User: The target is a PilZ domain-containing protein from Sphingomonadaceae.

Target sequence: MAGDVFDSRGHEHRAFTRSGVSITASVREQGGGRQQVEIVDLSQAGFRMRTASFIAPDRIIFLTLPGYNPLEARIAWHEIEYYGCEFVQRLHAAVYDDIVRRYPLFKVRN

Starting minibinder: PIFHIAMNLKEYGLNDKKIKKLEKKMKKLLKKYMGRDVKVEVNIEGDYAVFSAYFDESDDRDYLWDVMTDVRRELDKMVQ

Predicted starting complex, target first:
Amino acid sequence: MAGDVFDSRGHEHRAFTRSGVSITASVREQGGGRQQVEIVDLSQAGFRMRTASFIAPDRIIFLTLPGYNPLEARIAWHEIEYYGCEFVQRLHAAVYDDIVRRYPLFKVRN
Amino acid sequence: PIFHIAMNLKEYGLNDKKIKKLEKKMKKLLKKYMGRDVKVEVNIEGDYAVFSAYFDESDDRDYLWDVMTDVRRELDKMVQ
């Protein structure tokens, strides 16, 4: 089974570098309304966002960061006000680096 | 904390047998990743099967994020 090839922290081994960020962004549900959210973590593969509003599970969403074209993502999981999202198409490393540089969380200052 | 994975019944062609297989796989993956049995519940909510995993408050949330993302990917592979 695919899970048996992971080491003891296998999921962690395959994870892209995550950066803590603090970005006020807009999320639009496919076929639904738009809302403001806070992006709290970002990697090339996805992001974690916080919002008090309900977002329909397993729906495609469009993340609009100021200064960037909308990014397509899917909700992978949620926990109370946090949603774990995966980009439909992974970010190019250069784009990821630019976003993290533009919106740094002070504790991850470069 | 309680993490939820929702899978659309029609989109994934889910029936009771497939849902049971997914639940069993999720429990197996979580036991491997967490090193202990993790409680998993499945509820049918509208058009979705919702899989809920119950973790300890002391669990590292960053690790849980990675675990649940990988669990979602593995479940998706089972149903294509």

Every structure and every effect on binding here comes from computation, not experiment.

The first trial is M68→S in the binder's helix 2, where methionine rests against target W77. Does it cost any binding?

Reply: Yes, predicted binding drops, and no reliable pose emerges. Serine is probably too small and polar to cover the tryptophan ring. The starting design remains the reference, the best so far, on which the next trial builds.

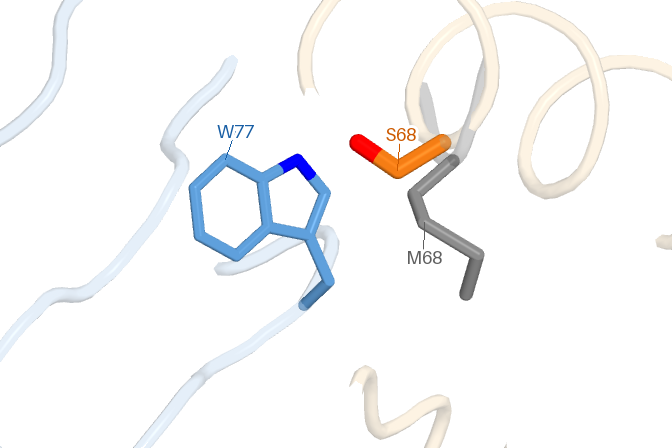
M68→S beside target W77, with the old side chain gray, the new one orange and the target's residues blue. Here and below, any dashes link polar atoms that lie close in one sampled model; the text follows the consensus of the predictions, so the two can differ.

User: Binder F3, in strand 1, lies against target W77 and E79. Will F3→G let the binder engage more strongly?

Reply: No, less strongly, by prediction, and its placement becomes uncertain. Glycine removes the ring that meets W77 and may also loosen the strand.

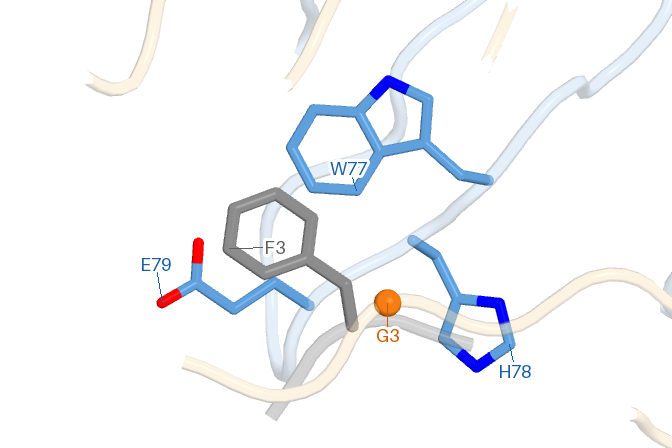
F3→G with target W77, H78 and E79.

User: Next are H4→Y and W65→V. Binder H4 touches target H78 and pairs with its backbone, while W65 in helix 2 leans on target R48 and W77. Does this variant bind better?

Reply: No, it is predicted to bind far worse, with no dependable pose. Valine likely cannot replace tryptophan's broad surface, though either mutation could be responsible.

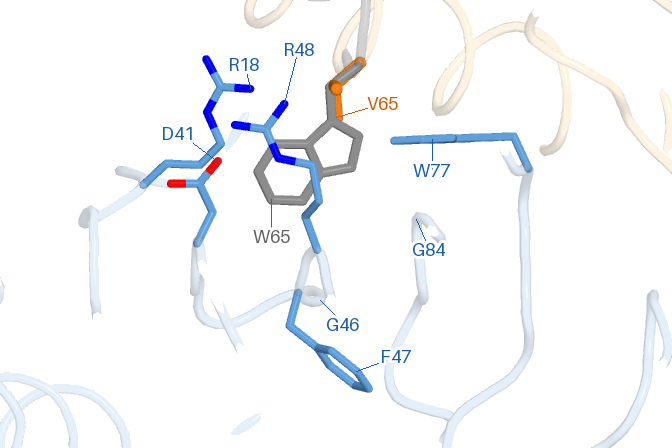
W65→V amid target residues including R18, D41, R48 and W77.

User: At the start of strand 1, binder P1 contacts target E79, and I2 grazes target H78 and E79. With P1→M and I2→V, is binding tighter than in the reference?

Reply: Yes, modelled binding is tighter, and this becomes the reference. Both new residues only brush the target, and binder E11 loses its salt bridge to target R74, so the contacts don't explain the gain.

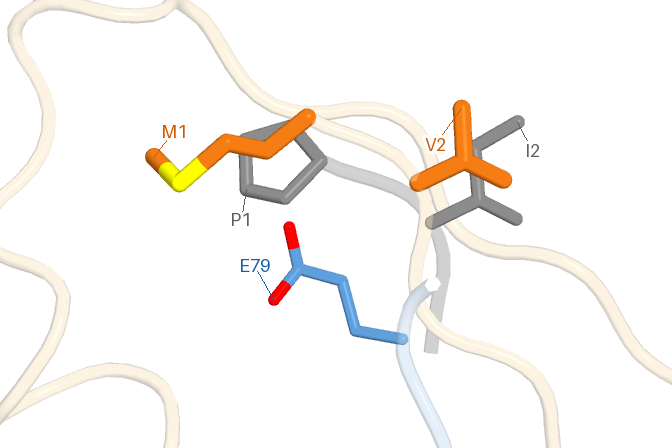
P1→M and I2→V near target E79.

User: H4→N changes the residue paired with target H78, and E45→K changes a strand 2 residue with no lasting contact. Do they cost anything?

Reply: No, predicted binding holds, but without a gain neither is kept. Binder N4 retains the backbone pairing and adds a hydrogen bond to target H78, while K45 stays unengaged. Pairing through the backbone may explain why the swap is tolerated.

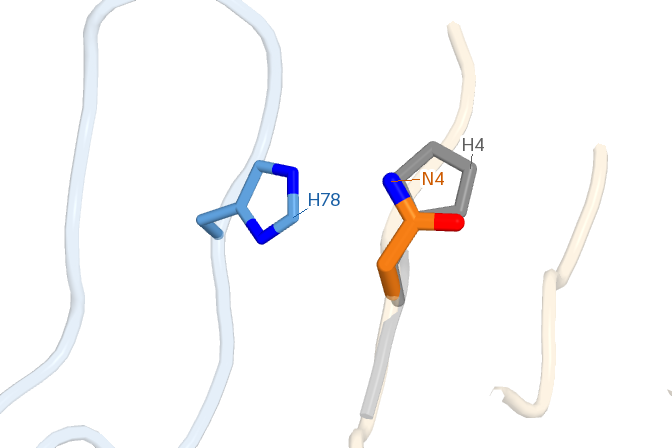
H4→N beside target H78.

User: Will F3→H with D62→N strengthen engagement? Binder F3 covers target W77 and E79, and D62 in helix 2 just reaches target R18.

Reply: No, computed binding is far weaker, and the pose is unresolved. Histidine's polar ring may suit W77 poorly, although D62→N could contribute too.

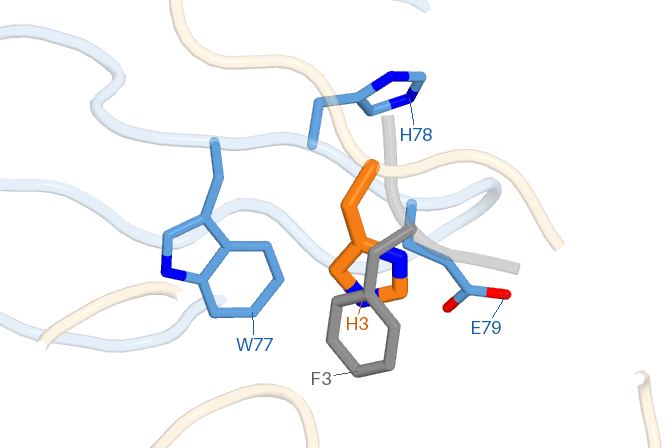
F3→H with target W77, H78 and E79.

User: Binder M1 lightly touches target E79, and Y63 in helix 2 skims target F6. Do M1→Q and Y63→A improve binding?

Reply: No, the variant is predicted to bind worse. Binder Q1 still grazes target E79, A63 has no stable contact, and R61 gains packing against target Y82. Losing hydrophobic bulk may matter, but the contacts give no clear cause.

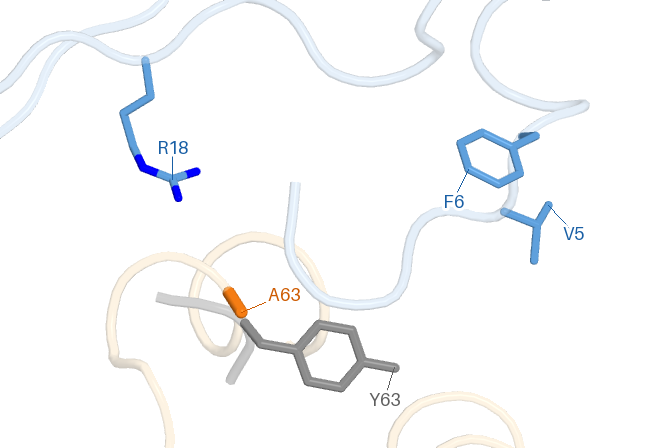
Y63→A near target V5, F6 and R18.

User: Neither K32 in the binder's helix 1 nor K77 in helix 2 consistently meets the target. Does the K32→Q, K77→Q variant bind more tightly than the reference?

Reply: No, predicted binding is essentially unchanged, so both lysines stay. The glutamines make no lasting contact either, which probably explains the indifference.

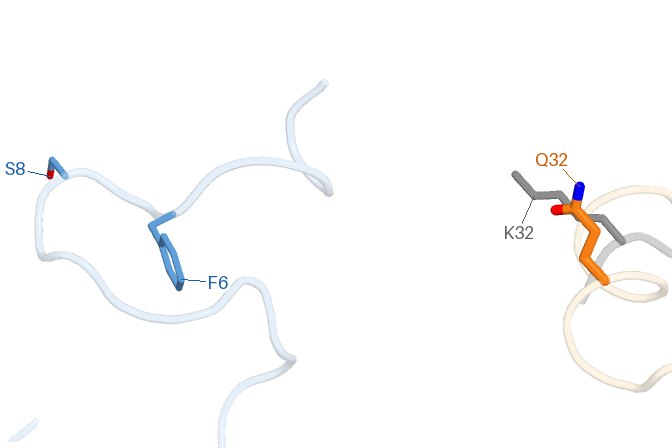
K32→Q with target F6 and S8.

User: In helix 2, binder R72 sits against target A76 and hydrogen-bonds to its backbone, while E74 has no regular partner. Do R72→T and E74→L cost binding?

Reply: Yes, computed binding falls. Binder T72 keeps both interactions with target A76, and L74 gains none, so the contacts leave this unexplained. Arginine's reach or charge may matter, or leucine may be unfavorable at 74.

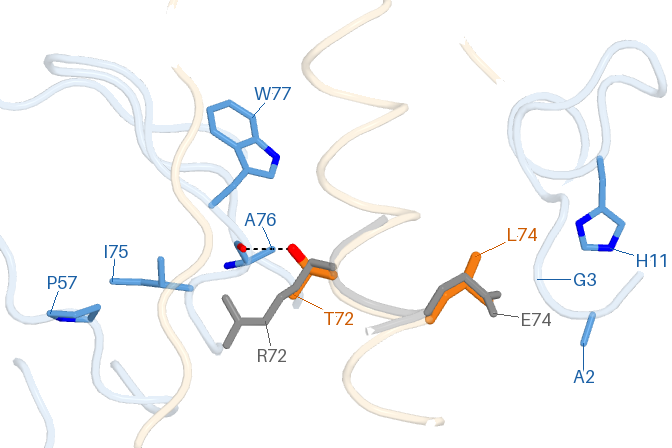
R72→T and E74→L near target residues including I75, A76 and W77.

User: Binder M7 in strand 1 has no persistent contact, and D62 grazes target R18. Will M7→F and D62→V let it engage more strongly?

Reply: Yes, far more strongly in the prediction, and both enter the reference. Binder F7 brushes target D58, V62 has no stable contact, and R72 gains a salt bridge to target D58. The benefit may be indirect, through how the binder sits, and cannot be assigned to either mutation alone.

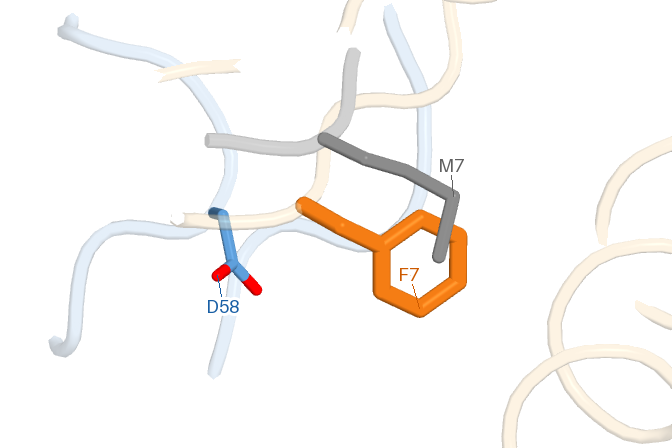
M7→F beside target D58.

User: Do A6→P and V67→I make it bind better? Binder A6 in strand 1 rests on target P57, while V67 in helix 2 lacks a steady partner.

Reply: No, expected binding stays about the same, and the reference stands. Binder P6 still meets target P57, and I67 now reaches target F6, a contact that apparently adds little in this pairing.

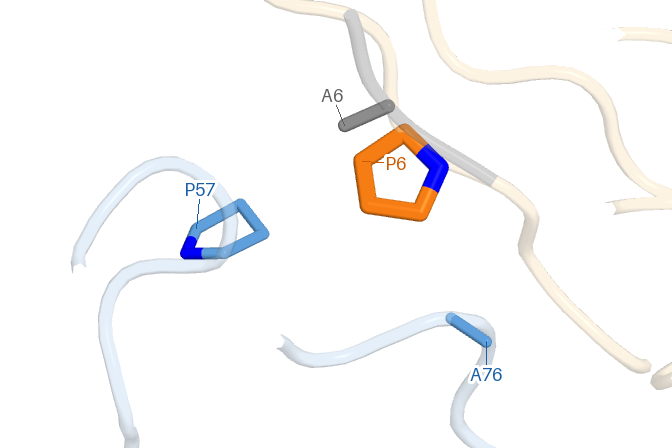
A6→P with target P57 and A76.

User: Binder Y63 only skims target F6. Does the Y63→I variant bind more tightly than the reference?

Reply: No, modelled binding is essentially unchanged, so tyrosine stays. The touch on F6 disappears, as does a backbone hydrogen bond between binder N8 and target D58, suggesting that neither is essential.

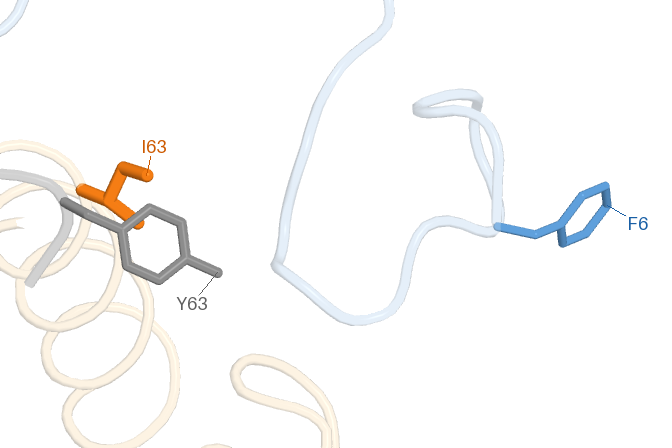
Y63→I beside target F6.

User: F3→E replaces the ring lying on target W77 and E79, and K77→H replaces an unengaged binder lysine. Is there a cost?

Reply: Yes, a large predicted loss, with no trustworthy pose. Glutamate would put a negative charge beside target E79 and remove hydrophobic cover from target W77. That seems the likelier cause, since binder position 77 tolerates glutamine.

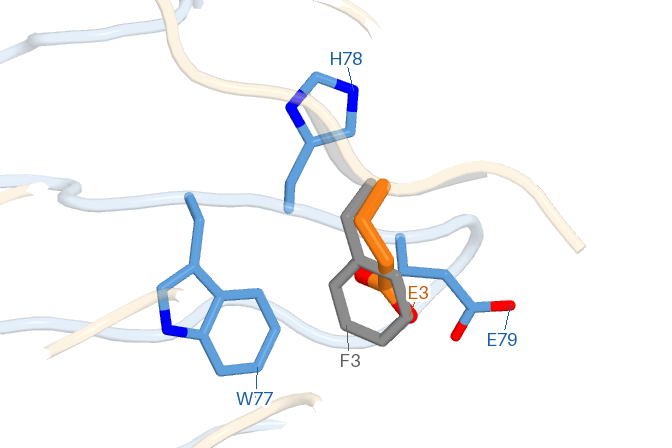
F3→E with target W77, H78 and E79.

User: Binder R72 now forms a salt bridge with target D58 besides holding target A76, while binder K77 remains free. Will R72→L and K77→M strengthen engagement?

Reply: No, predicted binding is far weaker, and the binder cannot be placed reliably. Leucine's side chain offers neither a charge nor a hydrogen bond, a plausible cause, though the two mutations are not separated.

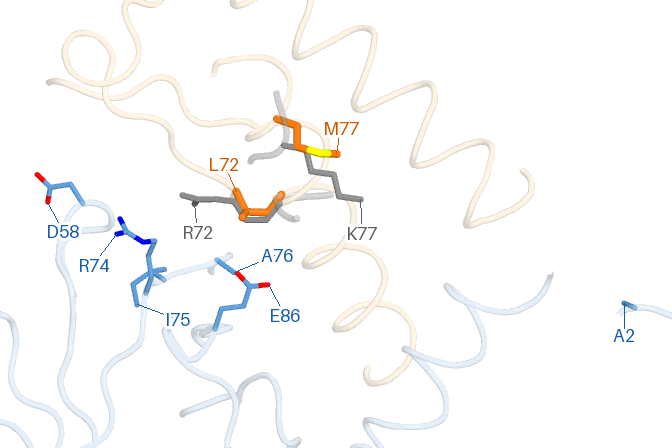
R72→L and K77→M near target residues including D58, R74 and A76.

User: Do F3→I and Y33→R improve binding? Binder F3 contacts target W77 and E79, and Y33 in helix 1 lies against target F6.

Reply: No, computed binding stays about level, and neither is adopted. Binder I3 keeps both contacts, while R33 loses target F6. Binder M1 now nestles against target E79, and W65 hydrogen-bonds to it. Set beside glycine, histidine and glutamate, isoleucine suggests that position 3 needs hydrophobic bulk more than an aromatic ring.

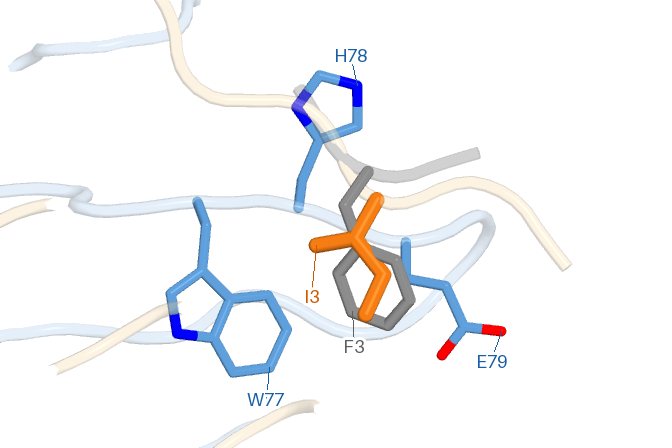
F3→I with target W77, H78 and E79.

User: Binder loop residue Y12 rests on target D58, and R72 engages target D58 and A76. With Y12→H and R72→E, is binding tighter than in the reference?

Reply: No, it is predicted to be far weaker, and the pose shifts. Binder H12 hydrogen-bonds to target D58. E72 still touches target A76 but loses the salt bridge and hydrogen bond, and lies near target E86. Repulsion between those glutamates probably hurts, though Y12→H may share the blame.

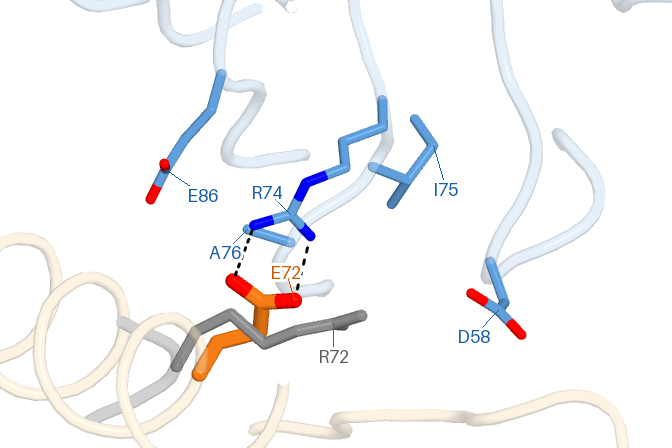
R72→E with target D58, R74, I75, A76 and E86.

User: Binder D76, late in helix 2, makes no sustained target contact. Does D76→E cost anything?

Reply: Yes, modelled binding falls sharply. Glutamate keeps the charge, adds just one methylene and makes no sustained contact either, so the contacts cannot account for the loss.

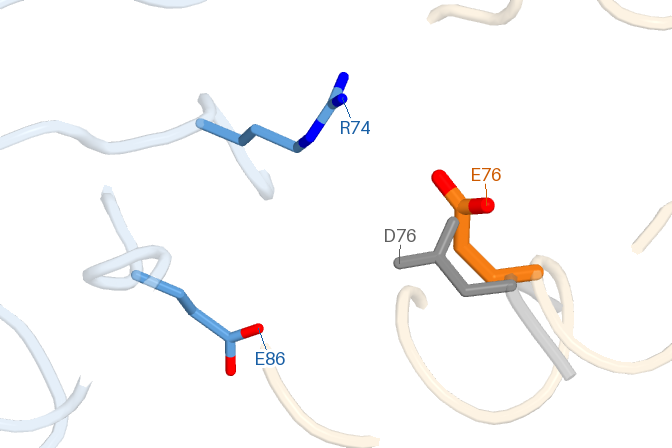
D76→E with target R74 and E86.

User: Binder Y48 in strand 3 lies across target P57 and D58. Will Y48→N let it engage more strongly?

Reply: Yes, more strongly by prediction, making this the reference. The binder shifts, and N48 touches only target D58. Binder N8 trades its backbone hydrogen bond to D58 for another hydrogen bond to that residue, E11 no longer sits near D58's like charge, and R72 loses its salt bridge there. The smaller side chain may allow a better fit around this acidic loop.

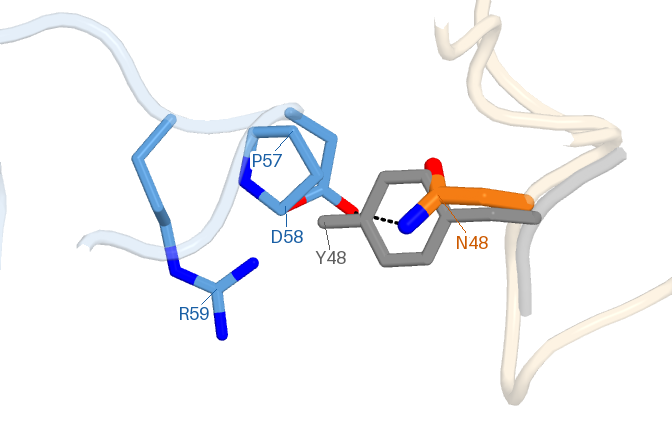
Y48→N beside target P57, D58 and R59.

User: Which design is best overall, and what does this target want?

Reply: The best carries P1→M, I2→V, M7→F, Y48→N and D62→V. It is predicted to bind far better than the start, with a confidently modelled interface.

Final sequence: MVFHIAFNLKEYGLNDKKIKKLEKKMKKLLKKYMGRDVKVEVNIEGDNAVFSAYFDESDDRVYLWDVMTDVRRELDKMVQ

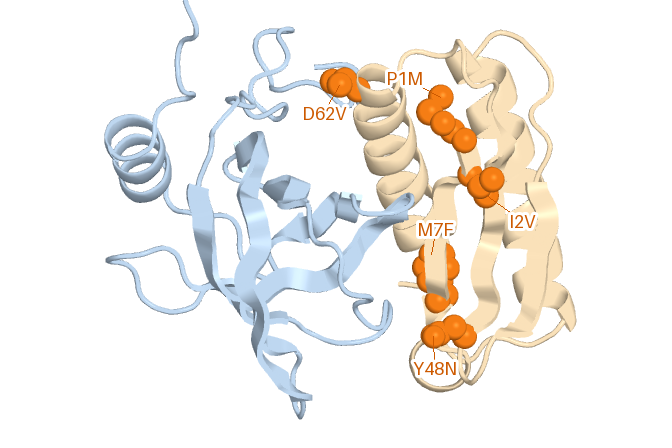
The final complex, with the target pale blue, the binder pale orange and side chains that differ from the start as orange spheres.

The predictions favor hydrophobic cover for target W77, supplied by binder F3, I5, W65 and M68. Isoleucine also appears acceptable at position 3. Binder position 4 pairs with the backbone of target H78 as either histidine or asparagine.

Around that core, the modelled charges are complementary: binder E11 meets target R74, R61 meets target E79, D66 meets target R48, and R73 meets target E86. Binder T69 hydrogen-bonds to target R48 and W77. None of those binder positions is tested directly. Arginine is favored at 72, where it hydrogen-bonds to the backbone of target I75 and A76; every variant replacing it fares worse, though each carries a second mutation.

Near target D58, the predictions prefer asparagine to tyrosine at binder position 48. They also favor F7 with V62, and M1 with V2, each known only as a pair. They disfavor glycine or polar residues at 3, serine at 68, tyrosine at 4 combined with valine at 65, and even the conservative D76→E.